Nanobody design against a SpoIIAA-like protein

The target was a SpoIIAA-like protein from Methylomagnum ishizawai, or possibly one domain of it.

Target sequence: MWRVTYHSDNGVVEAVFGGELTPDELRTAVEATLEAARRHANFLVLADCLELRGGHSLFDLYALVDFLEASGIPPNFKEALLMPGAGREWFEGVEFWETACLNRGLAVRIFSDRAAALAWLLE

The site was largely helical. It took in the target's loop residue Ser57, a helical stretch with Leu58, Phe59, Tyr62, Ala63 and Asp66, and another with Glu92, Glu95, Phe96, Thr99 and Asn103. The binder was a nanobody (VHH), numbered here sequentially along the chain rather than by an antibody scheme.

Starting sequence: QVQLVESGGGLVQVGGSLRLSCVVSGSVSSLPLMGWYRQAPGKRREMVADIFEGDFTLYAGSVKGRFTISRDNAKKTSYLQMNNVKPEDTGVYYCRLRGRDDYWGQGTQVTVSS

In silico complex, binder last:
């Protein structure tokens, strides 16, 4: 399941991901996140992946990064990806997302600490 | 023009090893998704392995643990290390490059004999 919330106090769009998401569910969540960012004219995104377990392949993520790049992301876009500390094999998708986004010039970074993630987003 | 040229195919005994190479030539600025596919006689072409940017990999269940995909971006080359080969691994192996466009190599024959 997923949820998107805009935090008017700091201008951050928070997307929370939990359990397994199909490729279609994940795409819908990304679209909702971008819609919130456009609605509030604020492209600071916190993606909470602490409970994300999978439900999609690296190929699904590759296609989604292409979709994201084609959607017209502004240059001030920043996304902090919140994941558990210590590497876990199923979280490879989160690391792939960071790598694929960085290779396309998108400011995306992984954090294990929510406060550090927010500090980076608000710099 | 972008071209993909496979090499390293041939005859290999059951349980043996073989290494395939695919060299990408032409005007290509990046190699975001390289893969290996195979086609056995009378069967559809199937995915064997993919390697993504950042060297993340995906394998068909039938080859996982036996085959390893890798690449050398400086040489624009993808490799498929085939270990502990089985008769069902016999087929024509194709290199694929996906990105803005989709490119295929000509294929290289692998024949597993007992």
């Amino acid at each position: 399941m997923w949820r998107v919330t805009y935090h008017s106090d700091n201008g951050v769009v928070e997307a929370v991901f939990g359990g397994e998401l199909t490729p279609d569910e994940l795409r819908t969540a990304v679209e909702a996140t971008l819609e919130a960012a456009r609605r509030h004219a604020n492209f600071l995104v916190l993606a909470d992946c602490l409970e994300l377990r999978g439900g999609h392949s690296l190929f699904d993520l590759y296609a989604l990064v292409d979709f994201l790049e084609a959607s017209g992301i502004p240059p001030n876009f920043k996304e902090a990806l919140l994941m558990p500390g210590a590497g876990r094999e199923w979280f490879e998708g989160v690391e792939f997302w960071e790598t694929a986004c960085l290779n396309r010039g998108l400011a995306v970074r992984i954090f294990s600490d929510r406060a550090a993630a927010l500090a980076w987003l608000l710099e | 023009q972008v071209q993909l040229v496979e090499s390293g195919g041939g005859l290999v005994q059951v349980g043996g090893s073989l290494r395939l190479s695919c060299v990408v030539s032409g005007s290509v600025s990046s190699l975001p998704l390289m893969g290996w596919y195979r086609q056995a006689p009378g069967k559809r072409r199937e995915m064997v392995a993919d390697i993504f940017e950042g060297d993340f990999t995906l394998y068909a269940g039938s080859v996982k643990g036996r085959f390893t995909i890798s690449r050398d971006n400086a040489k624009k080359t993808s490799y498929l290390q085939m270990n502990n080969v089985k008769p069902e691994d016999t087929g024509v192996y194709y290199c694929r490059l996906r990105g803005r466009d989709d490119y295929w190599g000509q294929g290289t024959q692998v024949t597993v004999s007992s």

All structures and binding outcomes below came from computational prediction, and none was measured. Each candidate was made from the best design so far, called the template, and compared with it. Mutations always refer to the binder. The first template was the starting design, which had no reliable modelled position on the target.

The first candidate was T57S + G99S, which trimmed a methyl group from CDR2 and added a small polar side chain to CDR3. Neither old residue had contacts that could be assigned. The variant was predicted to bind less strongly and was dropped. It also lacked a reliable position, so contacts offered no explanation.

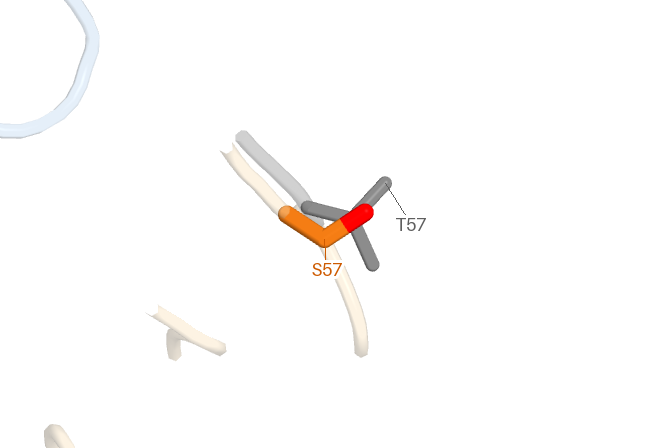
T57S, with no target residue near enough to draw; close-ups show old side chains in gray, new ones in orange and target residues in blue. Each close-up shows one of several predicted models, with close polar atoms joined by dashes; only those that persist from model to model count as bonds in the text.

L33Y + F52L put an aromatic ring into CDR1 and took one out of CDR2, again at positions with no known partners. Predicted binding was reduced, and the template stayed. The nanobody still found no settled place on the target, leaving the cause unclear.

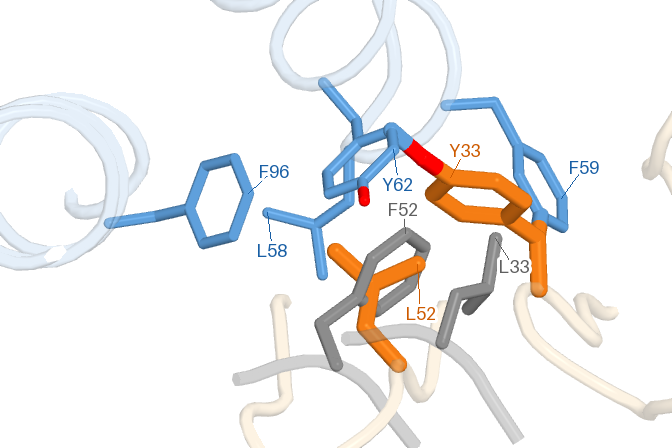
L33Y and F52L, with the target's Leu58, Phe59, Tyr62 and Phe96.

E53D + R98L shortened an acidic side chain in CDR2 and exchanged a CDR3 arginine for leucine. The old residues had no defined contacts. This variant was predicted to bind far better and became the template. The complex now had a credible arrangement, with Leu98 against the target's Phe59 and Tyr62 and Asp53 making no lasting contact. Leucine plausibly suited those rings better than a charged arginine, although the two mutations were not tested separately.

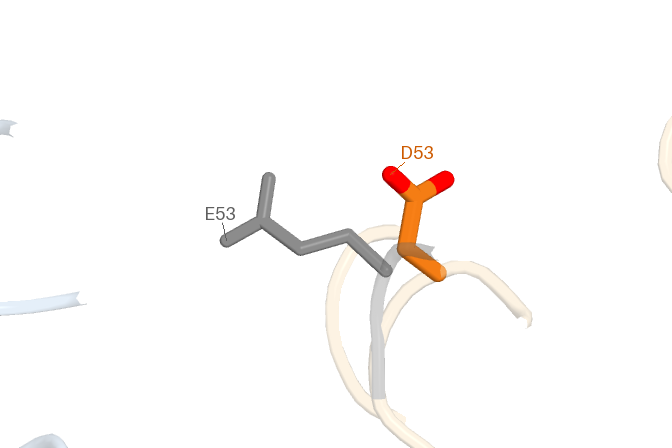
E53D, with no target residue near enough to draw.

D50N + I51V altered neighbours in CDR2. Asp50 had hydrogen-bonded to the backbone of the target's Leu58 and rested against Leu58 and Phe59, while Ile51 had only grazed Leu58. With these mutations in place, predicted binding was far weaker, and they were discarded. The binder lost its defined position. Backbone NH groups at the start of a helix often welcome a carboxylate, so neutral asparagine may have been a poor substitute, though Val51 could also have contributed.

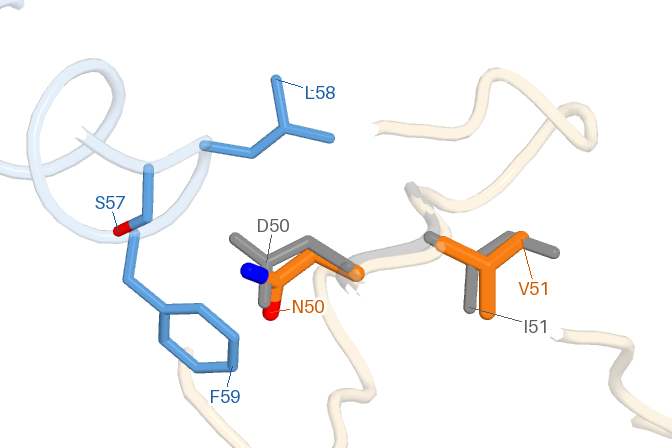
D50N and I51V, with the target's Ser57, Leu58 and Phe59.

L33V + T57S + L58G + L98M came next. The binder's Leu33 had lain against the target's Leu58 and Phe59, and Leu98 against Phe59 and Tyr62. Thr57 had brushed the target's Leu58 and Glu92, and the binder's own Leu58 had pressed on the target's Ser57, Leu58, Phe91 and Glu92. The candidate outperformed the template in predicted binding and replaced it.

Val33 kept the old partners and added Tyr62, and Met98 likewise added Ala63. Ser57 retained the light contacts of threonine, while the new Gly58 only skimmed the target's Leu58. Elsewhere on the binder, Pro32 met Tyr62, Asp50 gained a hydrogen bond to the Phe59 backbone, and Tyr37 traded its hydrogen bond to the target's Ser57 for packing against Phe59. Smaller side chains may have let the binder seat more closely, but no single mutation could be credited.

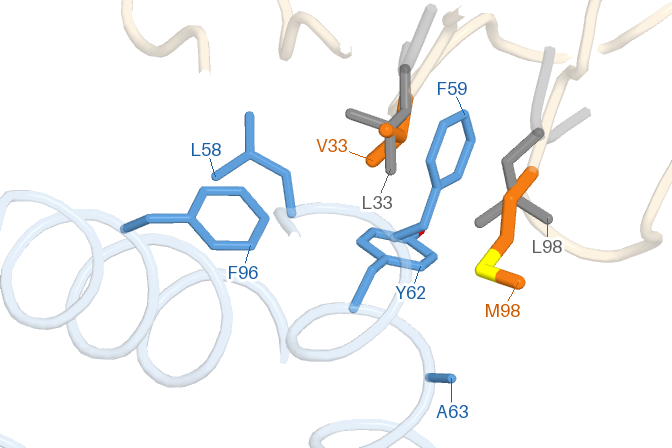
L33V and L98M, with the target's Leu58, Phe59, Tyr62, Ala63 and Phe96.

V28I + M98L enlarged a CDR1 residue that had no steady contact and restored leucine where methionine had touched the target's Phe59, Tyr62 and Ala63. The variant was predicted to bind more strongly and became the template. Leu98 held Phe59 and Tyr62 but gave up Ala63, and Ile28 made no lasting contact. The contacts did not explain the gain; leucine's lower flexibility or an indirect effect on CDR1 might have mattered.

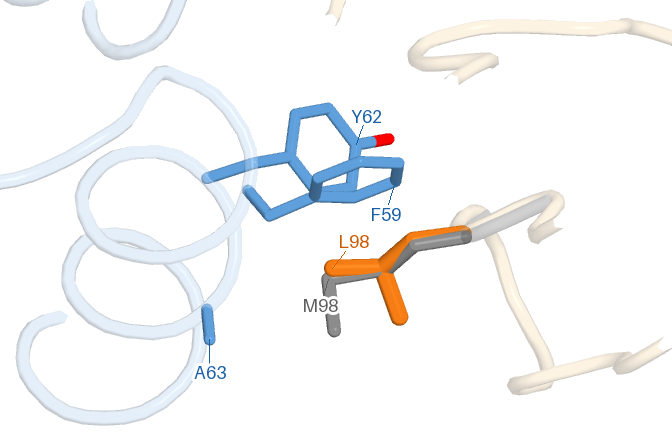
M98L, with the target's Phe59, Tyr62 and Ala63.

S57G + G58S swapped adjacent CDR2 residues. Both had lightly touched the target's Leu58, and the serine had also brushed Glu92. Predicted binding fell sharply, and the template was kept. Gly57 had no steady partner, and Ser58 grazed the target's His56, Ser57 and Leu58. The binder's Phe56 lost the target's Phe96, while Val33 picked it up and Gly99 formed a backbone hydrogen bond to Tyr62. Moving the glycine may have reshaped CDR2 and displaced Phe56.

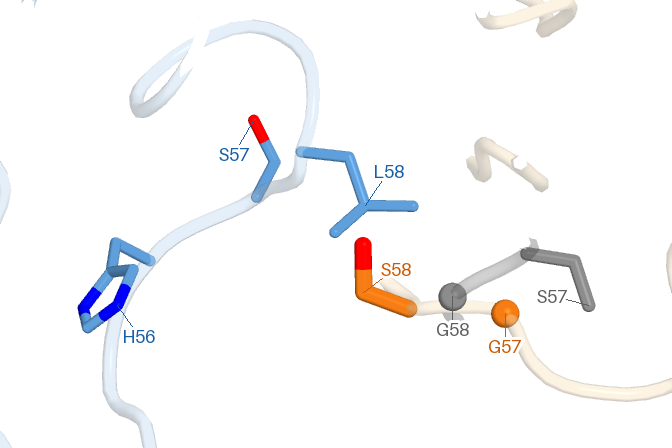
S57G and G58S, with the target's His56, Ser57 and Leu58.

In D50T + F56Y + L98F + G99W, the old Asp50 had bonded to the backbone of the target's Leu58 and Phe59, and Phe56 had lain among Leu58, Glu95, Phe96 and Thr99. Leu98 had covered Phe59 and Tyr62, and Gly99 had skimmed Tyr62 and Asp66. This variant was expected to bind far worse and was set aside. No dependable complex emerged. Loss of the carboxylate and crowding by larger rings were both possible causes.

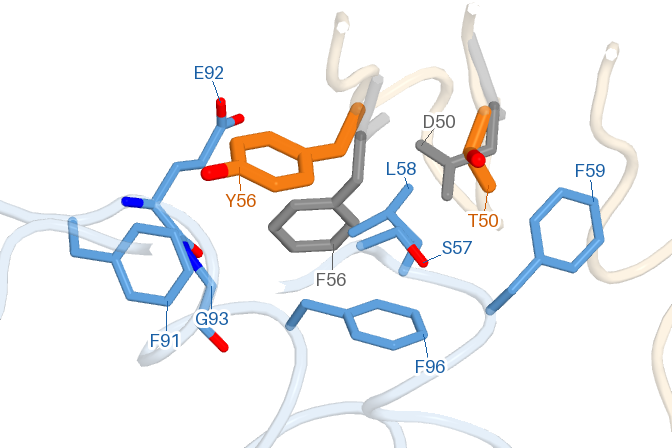
D50T and F56Y, with target residues including Leu58, Phe59, Glu92 and Phe96.

P32L + D50E + F56H + G99Y replaced the proline against the target's Tyr62, the backbone-binding aspartate, the phenylalanine beside Phe96 and the glycine near Asp66. With these in place, modelled binding was far weaker than for the template, which stayed. The binder's position became uncertain. Glutamate preserved the charge but may have been too long for the backbone bonds, and histidine offered a more polar ring; the individual effects could not be separated.

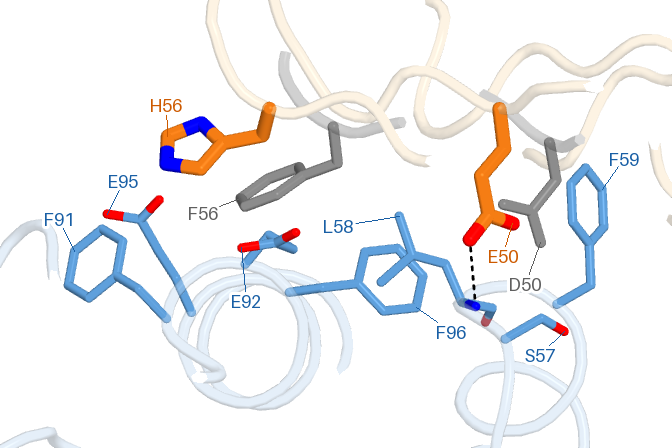
D50E and F56H, with target residues including Leu58, Phe59, Glu95 and Phe96.

G35A + F52Y + F56Y + G99Y added bulk at each position. Gly35 had just reached the target's Phe59, Phe52 and Phe56 had both leaned on Phe96, and Gly99 had brushed Tyr62 and Asp66. The candidate fell far short of the template in predicted binding and was dropped. It had no reliable placement even with Asp50 intact. The hydroxyls may have lacked partners near Phe96, or the glycine positions may have lacked room.

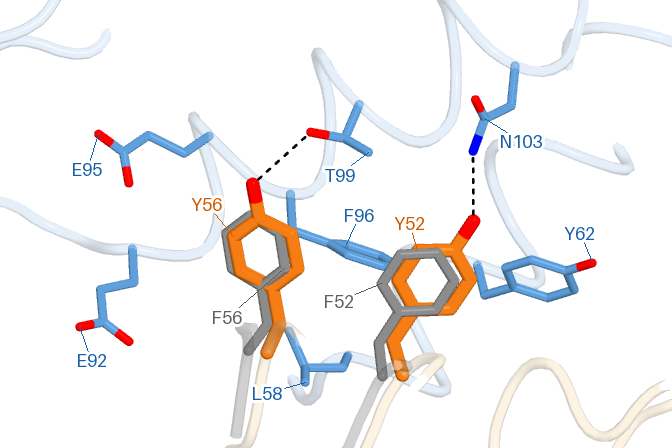
F52Y and F56Y, with target residues including Leu58, Tyr62, Glu95, Phe96 and Thr99.

D50S + F56L shrank the binder residue bonded to the Leu58 and Phe59 backbone and the one spanning the target's Leu58, Glu95, Phe96 and Thr99. The variant was predicted to bind far less strongly and was not kept. It did not dock convincingly. Serine lacked aspartate's charge and reach, and leucine lacked a broad flat face, so either could have loosened the interface.

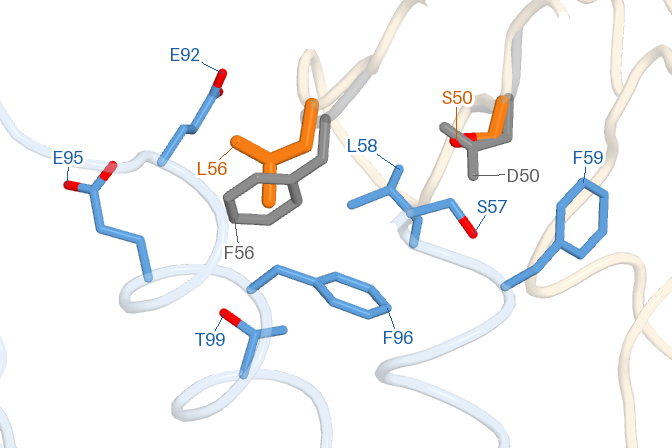
D50S and F56L, with target residues including Leu58, Phe59, Glu95, Phe96 and Thr99.

G35K + D50F + D55G + R96K changed Gly35, Asp50 and Arg96, which had all bordered the target's Phe59, along with Asp55, which had grazed Glu92. Predicted binding was greatly reduced, and the template stood. No trustworthy contacts remained. Phenylalanine could not make Asp50's side-chain hydrogen bonds, and lysine at 35 probably crowded Phe59, though the other mutations may have added to the loss.

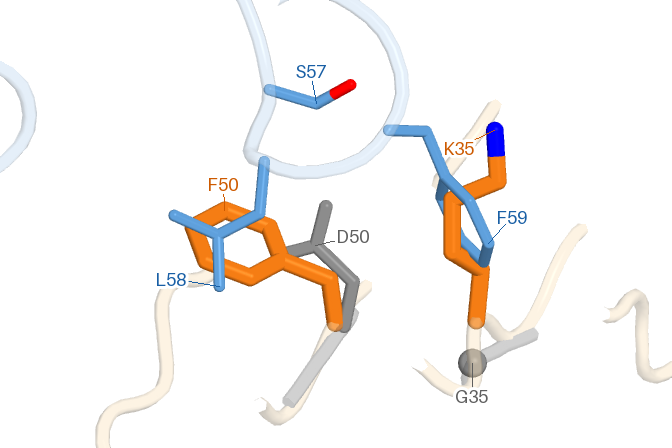
G35K and D50F, with the target's Ser57, Leu58 and Phe59.

G35E + I51L involved binder residues with only light contacts, Gly35 to the target's Phe59 and Ile51 to Leu58. This variant was computed to bind far worse and was discarded. Its position on the target was unresolved. As with alanine and lysine, a side chain at 35 may have occupied space that Phe59 needed, but Leu51 was not ruled out.

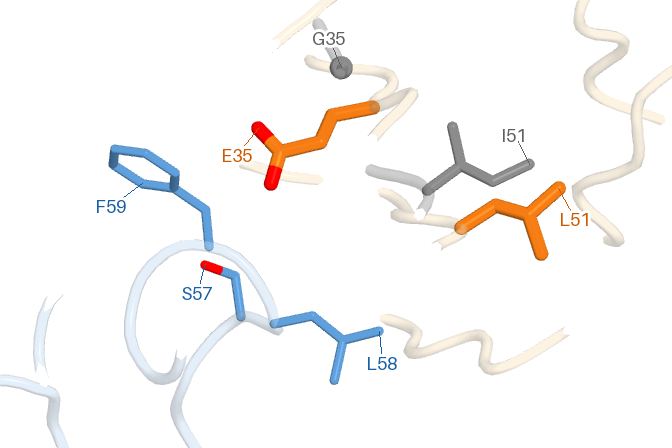
G35E and I51L, with the target's Ser57, Leu58 and Phe59.

M34F + S57N enlarged the binder's Met34, which had skimmed Phe59, and its Ser57, which had skimmed Leu58 and Glu92. With both in place, predicted binding was far weaker, and the template was retained. The complex became ill-defined, which such faint contacts did not explain. This methionine usually points into a nanobody's core, so a ring there may have disturbed the binder itself.

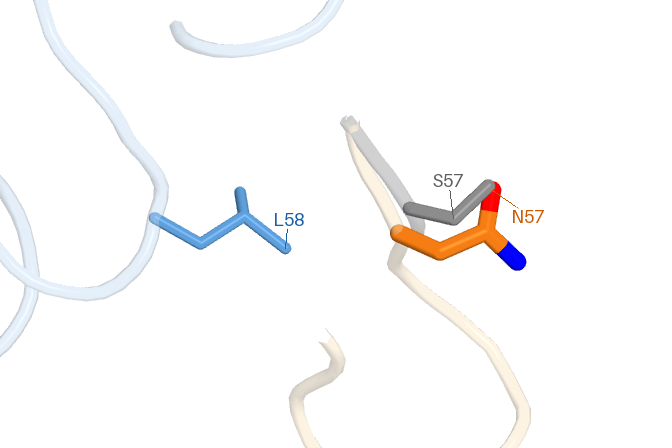
S57N, with the target's Leu58.

V33S + I51L changed the binder's valine against Leu58, Phe59 and Tyr62, together with the isoleucine at the edge of Leu58. The candidate greatly underperformed the template in predicted binding and was dropped. The nanobody sat differently, and neither new residue held a steady contact. Polar serine probably suited the hydrophobic patch poorly, although Leu51 had now appeared in two much weaker predictions.

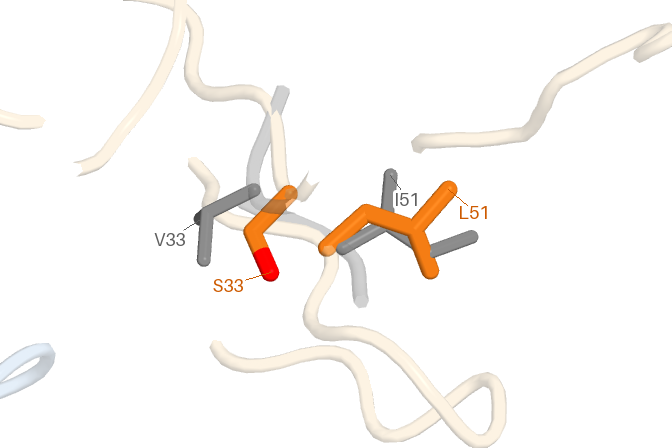
V33S and I51L, with no target residue near enough to draw.

P32M + F56N replaced the binder's proline on Tyr62 and its phenylalanine against Leu58, Glu95, Phe96 and Thr99. The variant was predicted to bind far less strongly, and the template stayed. Met32 had no lasting contact. Asn56 touched Phe96 and hydrogen-bonded to its backbone but lost the other partners, while Val33 also reached Phe96. The new bond apparently did not make up for the packing lost at both positions.

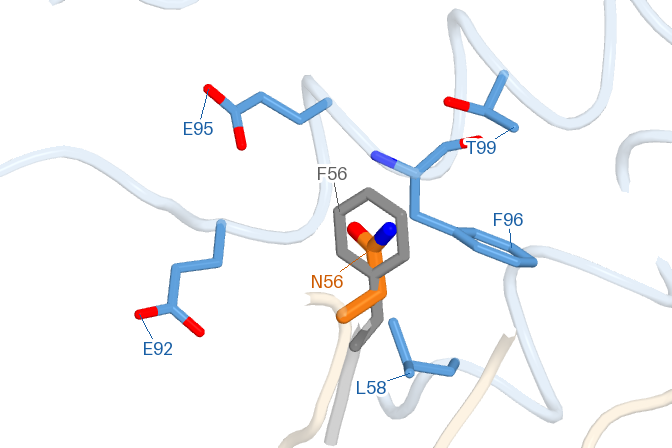
F56N, with the target's Leu58, Glu92, Glu95, Phe96 and Thr99.

P32V + L98W altered binder residues that had both rested on the target's Tyr62, with Leu98 also on Phe59. Predicted binding was reduced, and the mutations were not kept. Val32 only grazed Tyr62, whereas Trp98 kept leucine's partners and added Ala63. The binder's Phe52 also met Tyr62, and Leu31 formed a backbone hydrogen bond to it. Losing proline's rigidity and close fit may have outweighed these additions, or tryptophan may have been too large.

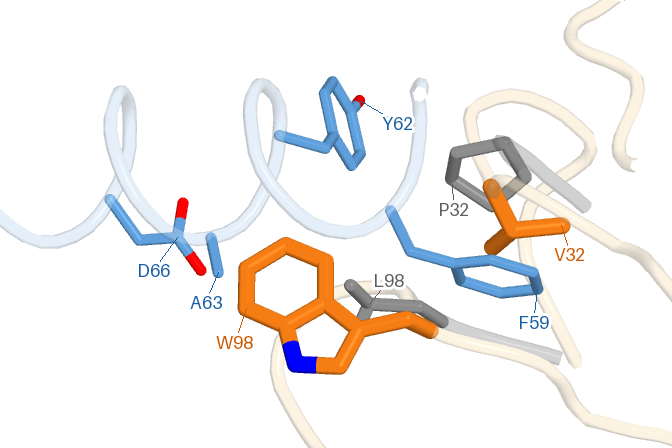
P32V and L98W, with the target's Phe59, Tyr62, Ala63 and Asp66.

The best design overall was the template established by V28I + M98L. It differed from the start by V28I + L33V + E53D + T57S + L58G + R98L, was predicted to bind far better, and had a confidently modelled interface.

Final sequence: QVQLVESGGGLVQVGGSLRLSCVVSGSISSLPVMGWYRQAPGKRREMVADIFDGDFSGYAGSVKGRFTISRDNAKKTSYLQMNNVKPEDTGVYYCRLLGRDDYWGQGTQVTVSS

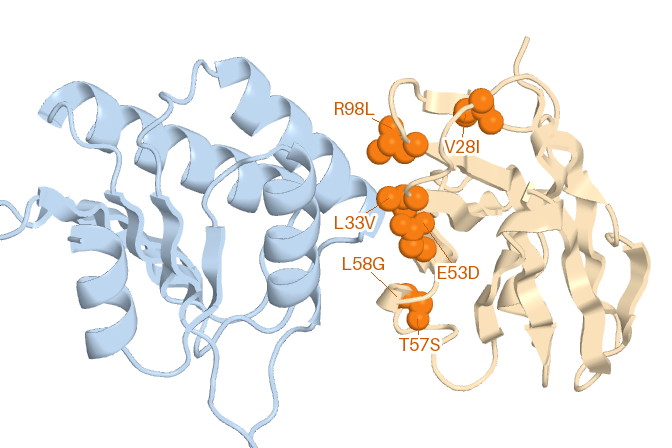
The final complex, with the target in pale blue, the binder in pale orange and side chains that differ from the start as orange spheres.

The predictions favored a close, mostly hydrophobic fit around the target's Leu58, Phe59 and Tyr62. On the binder, that meant proline at 32 against Tyr62, a compact valine at 33 against all three, and leucine at 98 against Phe59 and Tyr62. Tyr37 and Arg96 also flanked Phe59, and Met47 lay against the target's Ser57. Asp50 supplied a short carboxylate for the Leu58 and Phe59 backbone, while phenylalanines at 52 and 56 covered Phe96, with Phe56 extending to Leu58, Glu95 and Thr99.

Because mutations came in groups, the cautions apply to patterns more than to single residues. The predictions disfavored every candidate that replaced the binder's Pro32, Gly35, Asp50, Ile51 or Phe56. They also went against those with serine at 33, large rings at 98 or 99, or the glycine moved from 58 to 57. Extra contacts or hydrogen bonds did not reliably improve predicted binding when existing packing was lost.